The target was a DUF6894 domain-containing protein from Phyllobacterium: MPTYRFEFHEALRTCAVRGIKLDDDETATAEAVQTAEEMLLDGVVDDFDRFDWAIKIFNQSDEAHAVAVIRFSDIAVSKHRS

The starting antibody Fv, with heavy (HC) and light (LC) chains each numbered sequentially: VH: EVQLVQSGPELKKPGASVKVSCKASGYNFRYSPINWVRQAPGQGLEWMGWIIPKFGLTTYADDFKGRFVFSLDTSVSTAYLQISSLKAEDTAVYYCERWSARSNWGQGTLVTVSS VL: DIQVTQSPSSLSASVGDRVTITCITSTDIGTKLNWYQQKPGKVPKLLISGASSLHPGVPSRFSGSGSGTDFTLTISSLQPEDVATYYCLQEYDEPWTFGQGTKVEIK

Co-folded model of the target and the binder:
């Protein structure tokens, strides 16, 4: 089972969560998209603008490039266009 | 509002155990890491480590590997710090902190260990 | 582990003085350094993230600068309410590391 690193970019604060076992890159990407969607819909009330936030996903067997970059601004725009 | 409410102060004897709670509200508990930070009386801040609720993953700083255990109860949006085999040098204020762009801190829990 | 050396450990200054606090890291951390303020008897609060980004609600007399290994927090005109201990924190690599703190007092 592949192991993934999720980088959470919340404005200028960044953290990485390592050792996440998921079936494949598609599953990891879907997990990150769902996470970003839930974070955008969440009742967090600090009036903080989340548009600059992102989740980057790396397969730990090949960290040269991100498997996906989930930008919160892209998800918010996509939801409004439907 | 985001709030982290910690359990009240504890007075313990050496060799006992303690479990500090940190109840989160005002955000989805699953998505933000929870840091634990120690401050001994009159001393600076020490990063103890963190727990990631979404994945149940923990990281401990070297000085906190062993007697210190982070855990969660996601059904009540609560993080826990358990310290076993308490020593006098464990006397400190223990903070939980939500890692986020805003950085939200619990009020701290004083644990006092004395014979 | 990344060492963070904060200086000075304490300082005493007059109201209106420019105050400078430094943190030096043992390795290049880019800009992944935060500054925290802890007033006496209070919980810490975030002042600056990403070396230079002022947290909402923090007075503009606070500023941060630096990248790589050398970082500075500046209070351009010290006020009585700025009496506190200031900490930097590196968030580049685990374990995350606080500086030892700088206690700021008024003469």
């Amino acid at each position: 089972m592949p192991t993934y690193r999720f980088e959470f970019h919340e404005a200028l604060r960044t953290c990485a969560v390592r050792g996440i076992k998921l079936d494949d890159d598609e599953t990891a990407t879907a997990e990150a998209v769902q996470t970003a969607e839930e974070m955008l819909l969440d009742g967090v009330v600090d009036d903080f603008d989340r548009f600059d936030w992102a989740i980057k996903i790396f397969n730990q067997s090949d960290e040269a490039h991100a498997v996906a970059v989930i930008r919160f601004s892209d998800i918010a725009v996509s939801k409004h266009r439907s | 509002e985001v709030q982290l409410v910690q359990s009240g102060p504890e007075l313990k004897k050496p060799g006992a155990s303690v479990k500090v709670s940190c109840k989160a509200s005002g955000y989805n508990f699953r998505y933000s890491p929870i840091n634990w930070v120690r401050q001994a009386p009159g001393q600076g801040l020490e990063w103890m480590g963190w727990i990631i609720p979404k994945f149940g993953l923990t990281t401990y700083a070297d000085d906190f590997k062993g007697r210190f255990v982070f855990s969660l109860d996601t059904s009540v949006s609560t993080a826990y710090l358990q310290i076993s085999s308490l020593k006098a040098e464990d006397t400190a204020v223990y903070y939980c902190e939500r890692w986020s762009a805003r950085s939200n801190w619990g009020q701290g829990t004083l644990v006092t260990v004395s014979s | 582990d990344i060492q963070v050396t904060q200086s000075p450990s304490s300082l005493s200054a007059s109201v209106g003085d420019r105050v400078t606090i430094t943190c030096i890291t043992s390795t290049d951390i880019g800009t992944k350094l935060n500054w925290y303020q802890q007033k006496p008897g209070k919980v810490p609060k975030l002042l600056i993230s990403g070396a230079s980004s002022l947290h909402p609600g923090v007075p503009s007399r606070f500023s941060g600068s630096g990248s790589g290994t050398d970082f500075t927090l500046t209070i351009s005109s010290l006020q009585p309410e700025d009496v506190a201990t200031y900490y930097c924190l590196q968030e580049y690599d685990e374990p995350w590391t606080f500086g030892q703190g700088t206690k700021v007092e008024i003469k």

All structures and shifts in binding described here were predicted by computer, not measured experimentally.

The first trial made HC Trp99Tyr in CDR-H3, where the tryptophan lay against target Phe8, Glu10, Arg13, Thr14 and Cys15. My read of the prediction was no real difference in affinity, so the starting design remained the parent, the base for further changes. Tyrosine kept target Arg13 and Cys15 and hydrogen-bonded to the Ala16 backbone, perhaps offsetting the lost packing.

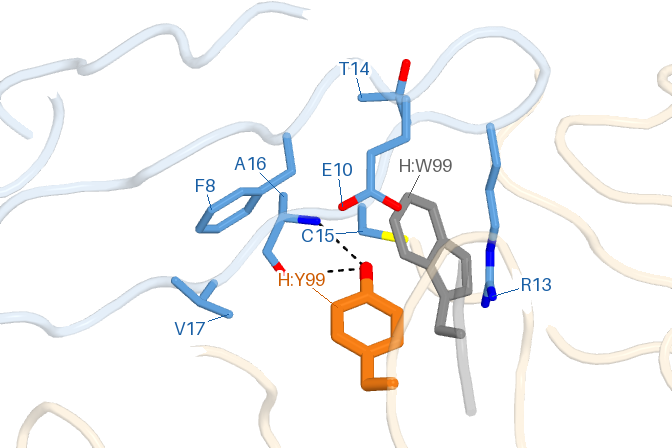
HC Trp99Tyr, with the old side chain gray, the new one orange and target residues, including Arg13, Cys15 and Ala16, blue. These views use one predicted model apiece and draw its polar contacts as dashes; some don't hold up in repeat predictions, and the text doesn't count them.

LC Ser53Gly removed a CDR-L2 side chain that rested on target Leu12. Versus the parent, the variant was predicted to be the stronger binder, and it became the new parent. Glycine only grazed that leucine, while HC Phe55 picked up target Phe8. The contacts offered no clear explanation.

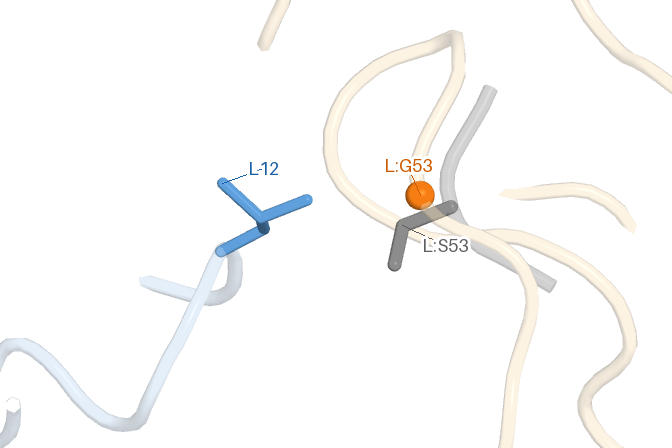
LC Ser53Gly beside target Leu12.

Next came HC Arg98Glu/LC Ser49Trp. The arginine had formed a salt bridge with target Asp46 while sitting near Arg50, and the serine had touched target Arg13. Once these changes were made, the modelled interaction was severely undermined, and both were dropped. No reliable pose emerged, so charge repulsion and crowding were only possible causes.

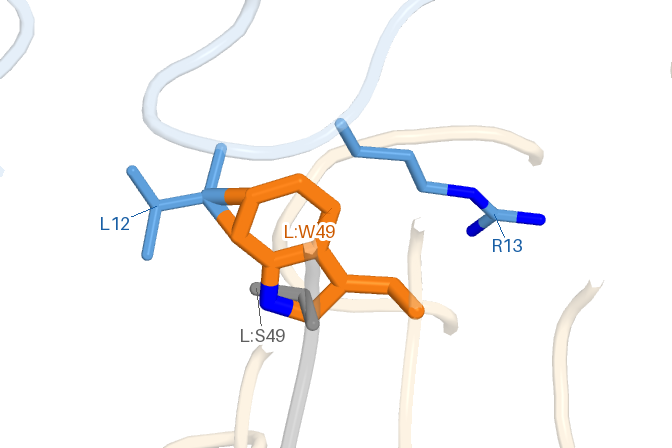
LC Ser49Trp near target Leu12 and Arg13.

HC Ser100Trp enlarged a CDR-H3 residue whose backbone hydrogen-bonded to target Arg13. I read the prediction as a loss in affinity, and the parent stayed. Tryptophan reached target Phe8, Glu10, Met39, Val44 and Trp53, but the backbone bond passed to HC Trp99. Fitting the ring there may have displaced the loop.

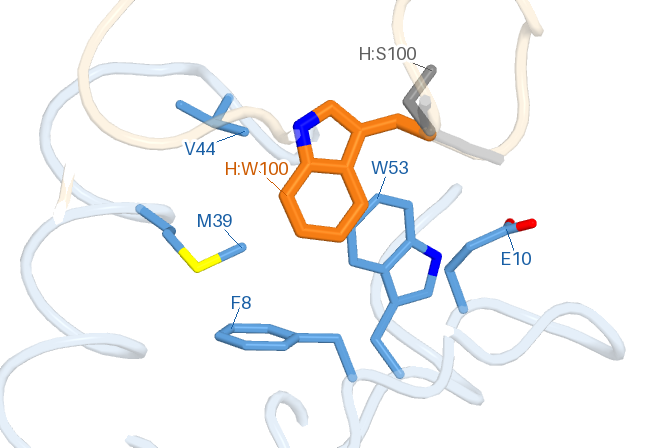
HC Ser100Trp among target Phe8, Glu10, Met39, Val44 and Trp53.

HC Ser103Tyr/LC Asn34Ser/LC Glu91Pro altered the surroundings of target Arg13, which the serine and asparagine had brushed and the glutamate had held in a salt bridge. Against the parent, this variant was predicted to bind far more weakly and was discarded. Its placement was uncertain. Proline could not have kept the salt bridge, a plausible but unisolated cause.

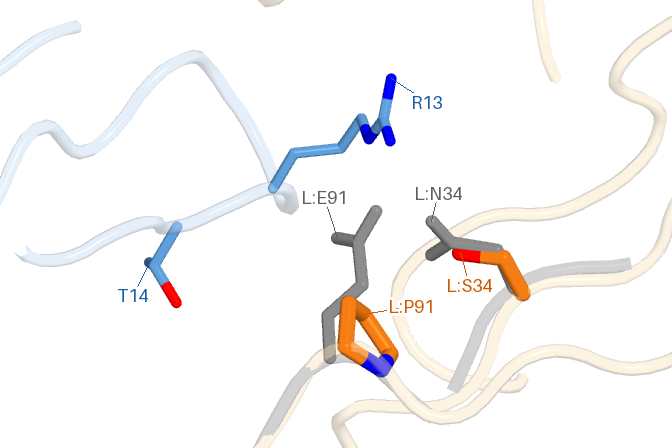
LC Glu91Pro/Asn34Ser, laid onto the parent's pose, near target Arg13 and Thr14.

In HC Ala101Lys/LC Lys32Thr, the alanine had nestled among target Glu10, Phe48 and Trp53, with a backbone hydrogen bond to Glu10, while the lysine had skimmed target Thr14. With both changes made, the computed interaction was greatly weakened, and the parent stood. No dependable pose was found; a long, charged side chain may not have fitted the alanine's partly aromatic niche.

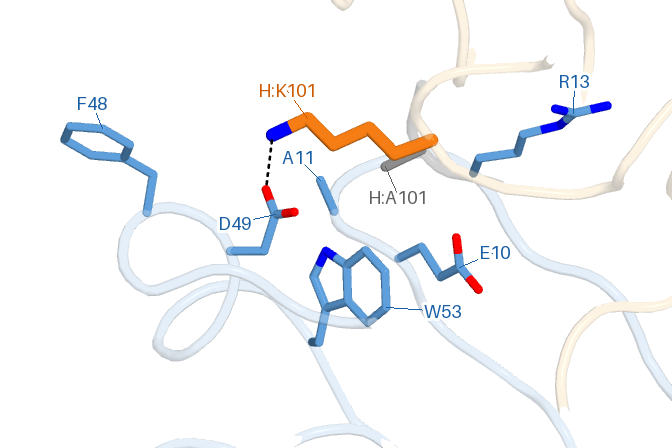
HC Ala101Lys with target Glu10, Phe48 and Trp53.

HC Ile52Gln replaced a CDR-H2 residue that leaned on target Val17. My read was that predicted affinity hardly moved, so isoleucine stayed. Glutamine touched the same valine, suggesting that its methylene groups could supply this modest contact.

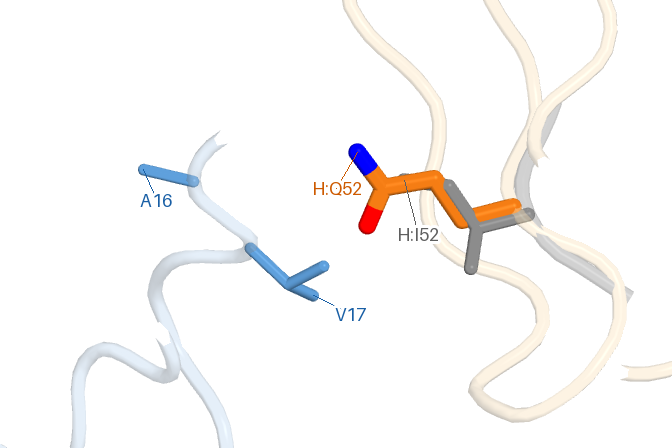
HC Ile52Gln beside target Ala16 and Val17.

HC Trp50Ile/LC Gly50Leu shrank a residue covering target Cys15 and enlarged one that scarcely reached target Leu12. Compared with the parent, the variant was expected to be the weaker binder and was set aside. The new leucine met target Leu12, but isoleucine nearly lost Cys15, and HC Ala101 left target Trp53. The added loop contact apparently did not repay those losses.

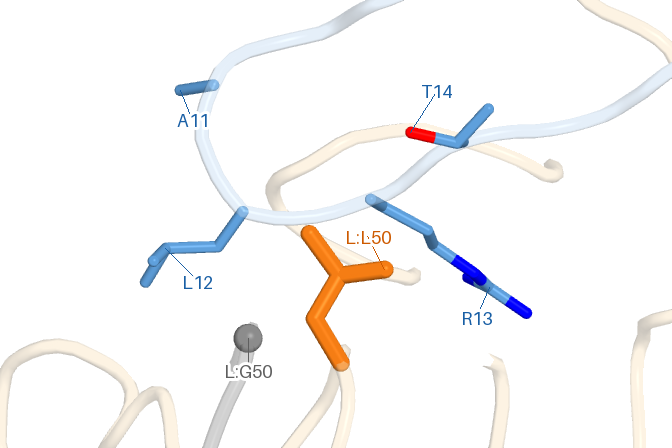
LC Gly50Leu along target Ala11 to Thr14.

HC Ile52Phe/Phe55Tyr changed CDR-H2, where isoleucine had contacted target Val17 and phenylalanine had contacted target Phe6, Phe8, Val17 and Ile20. Once the pair was introduced, the predicted interaction was strengthened, making this the parent. HC Phe52 covered target Phe8 and Val17, HC Tyr55 retained target Phe6 and Ile20, and HC Leu57 gained target Val17. Two rings probably covered these hydrophobic strands more fully than one.

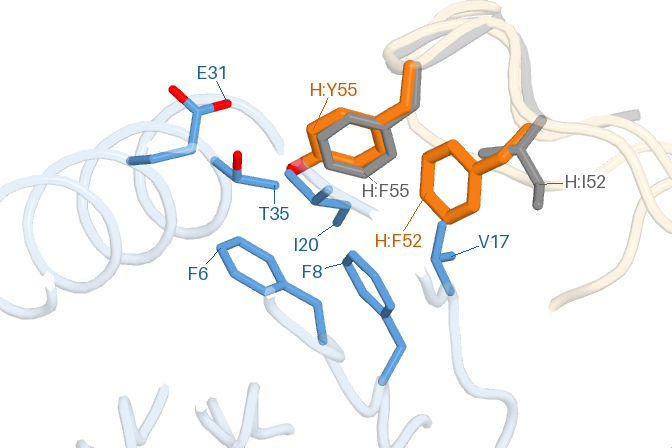
HC Ile52Phe/Phe55Tyr with target Phe6, Phe8, Val17 and Ile20.

Before HC Tyr55Ile/LC Pro56His, the tyrosine lay on target Phe6 and Ile20, and the proline on target Asp47 and Phe48. I read this prediction as a large loss in affinity, and neither change was kept. Isoleucine touched target Val17 and Ile20 but not Phe6, and histidine found no consistent partner. Giving up packing against both target phenylalanines may have been costly.

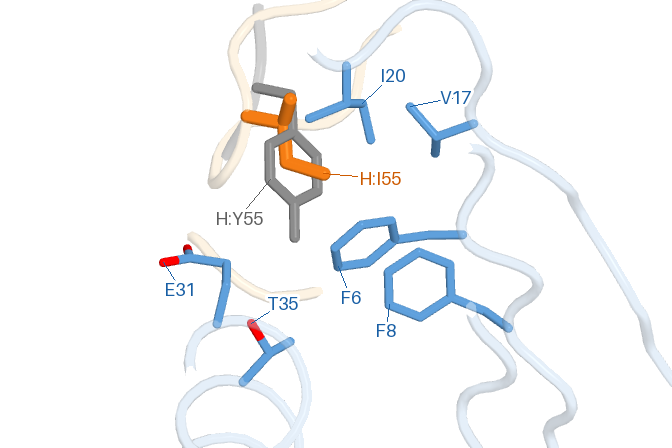
HC Tyr55Ile with target Phe6, Val17 and Ile20.

HC Pro33Ile/HC Ser100Trp/LC Lys32Gln followed. The proline and lysine had only glanced off target Cys15 and Thr14, respectively, and the serine's backbone had bonded to target Arg13. Versus the parent, this was the stronger predicted binder, and it took over. HC Ile33 settled against target Cys15, while LC Gln32 remained peripheral. HC Trp100 now kept the backbone bond and lay against target Phe48 and Trp53. That different seating might explain why a change unfavorable alone in an earlier parent was accommodated here, though no single change could be credited.

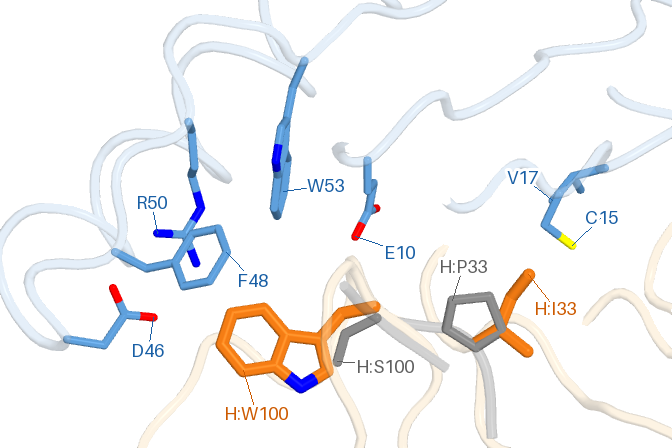
HC Pro33Ile/Ser100Trp with target Cys15, Phe48 and Trp53.

HC Leu57Phe/HC Ala101Val/LC Glu91Lys replaced a leucine on target Val17 and Ile20, the alanine among target Glu10, Phe48 and Trp53, and the glutamate paired with target Arg13. With these in place, the modelled interaction was undermined, and the parent was retained. The pose shifted: lysine paired with target Glu10, valine kept only target Trp53, and phenylalanine met target Val17 and Arg18. Charge reversal or added bulk may have forced a poorer fit.

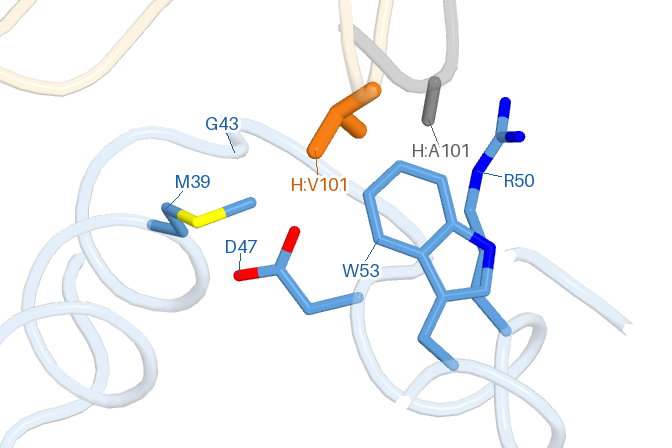
HC Ala101Val, with the parent laid onto the new pose, near target Met39, Arg50 and Trp53.

In HC Phe52Trp/HC Arg102Tyr/LC Gly50Ala, the phenylalanine had covered target Phe8 and Val17, and the glycine had grazed target Leu12. The arginine had touched target Phe48 and made a backbone bond to target Arg13. My read was a predicted drop in affinity, leaving the parent unchanged. Both HC positions kept their partners and alanine met target Leu12, so the contacts did not explain the loss.

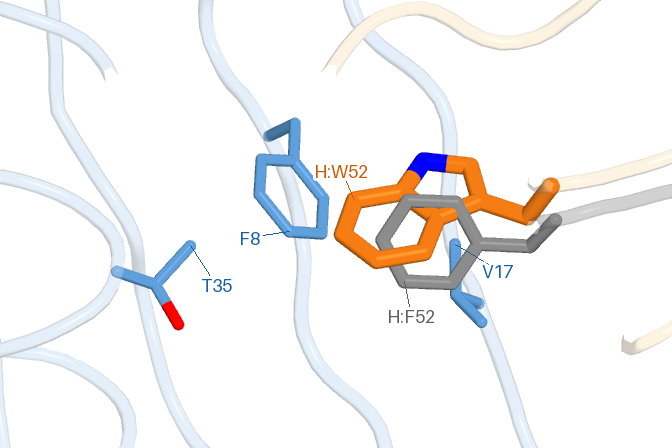
HC Phe52Trp with target Phe8, Val17 and Thr35.

HC Arg102Leu changed only that CDR-H3 arginine, with its contacts to target Phe48 and Arg13. Relative to the parent, the variant was predicted to bind about equally well and was not adopted. Leucine preserved both contacts, suggesting that the positive charge mattered little.

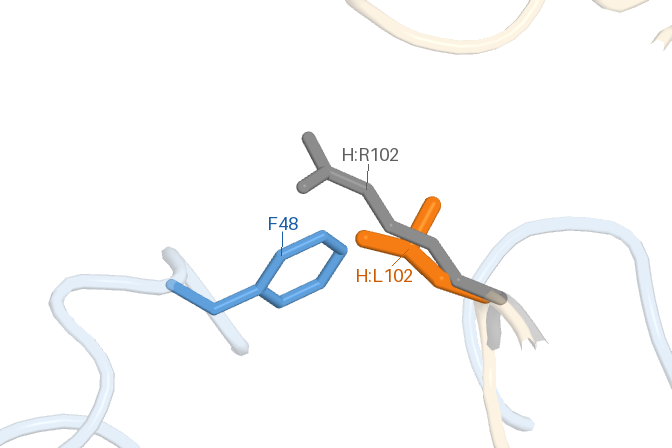
HC Arg102Leu beside target Phe48.

HC Tyr27Met/HC Arg98Leu/LC Gly50Asp replaced a tyrosine brushing target Asp42, an arginine near the like-charged target Arg50, and the glycine beside target Leu12. Once all three were made, the computed interaction was sharply weakened, and the parent stayed. Methionine reached target Val44, leucine had no lasting contact, and aspartate hardly engaged. HC Asn28 lost its backbone bond to target Asp42, and packing on target Thr35 and Ile20 slipped, possibly outweighing any relief of repulsion.

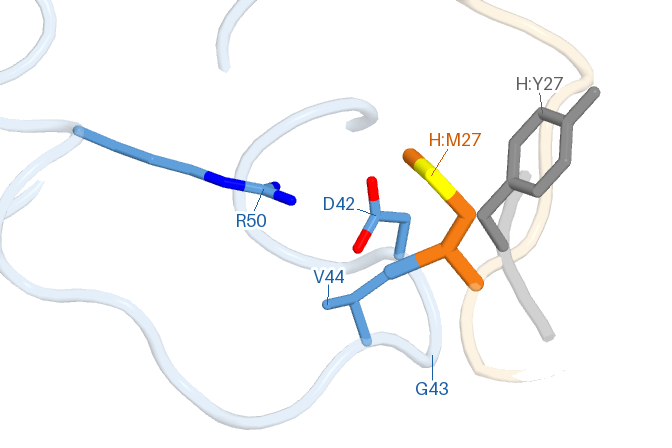
HC Tyr27Met near target Asp42, Val44 and Arg50.

The best design overall carried HC Pro33Ile/Ile52Phe/Phe55Tyr/Ser100Trp and LC Lys32Gln/Ser53Gly, and its confidently modelled complex was predicted to bind far better than the starting one.

Its sequence was: VH: EVQLVQSGPELKKPGASVKVSCKASGYNFRYSIINWVRQAPGQGLEWMGWIFPKYGLTTYADDFKGRFVFSLDTSVSTAYLQISSLKAEDTAVYYCERWWARSNWGQGTLVTVSS VL: DIQVTQSPSSLSASVGDRVTITCITSTDIGTQLNWYQQKPGKVPKLLISGASGLHPGVPSRFSGSGSGTDFTLTISSLQPEDVATYYCLQEYDEPWTFGQGTKVEIK

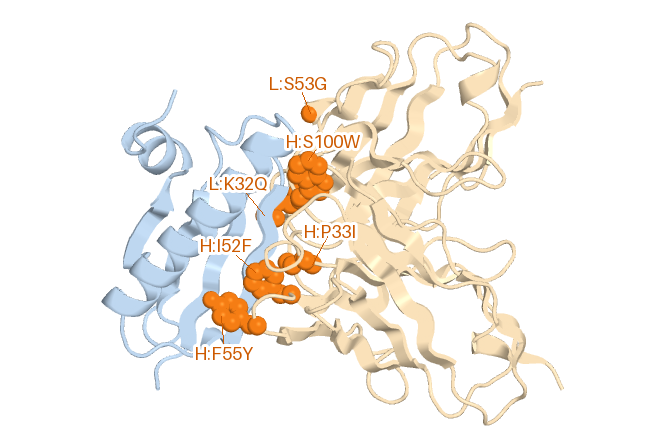
The whole final complex, with the target pale blue, the binder pale orange and side chains that differ from the start as orange spheres.

Taken together, the predictions favored hydrophobic cover for the target's strands at Phe8, Cys15, Val17 and Ile20, supplied by aromatic HC Trp50, Phe52 and Tyr55 and aliphatic HC Ile33 and Leu57. They also favored enclosing target Arg13 with acidic LC Glu91, hydrogen-bonding LC Tyr36, small LC Ser49 and the CDR-H3 backbone. Target Phe48 and Trp53 suited small HC Ala101 beside HC Trp100, whose value depended on context. HC Tyr31 and Lys54 offered the target's helix a ring and a complementary charge, while HC positions 99 and 102 tolerated tyrosine and leucine, respectively.

The predictions disfavored variants that replaced LC Glu91 or HC Arg98, enlarged HC Ala101, LC Ser49 or LC Gly50, or removed the ring at HC position 50 or 55. Each of those changes came with others, so these were cautions rather than isolated effects.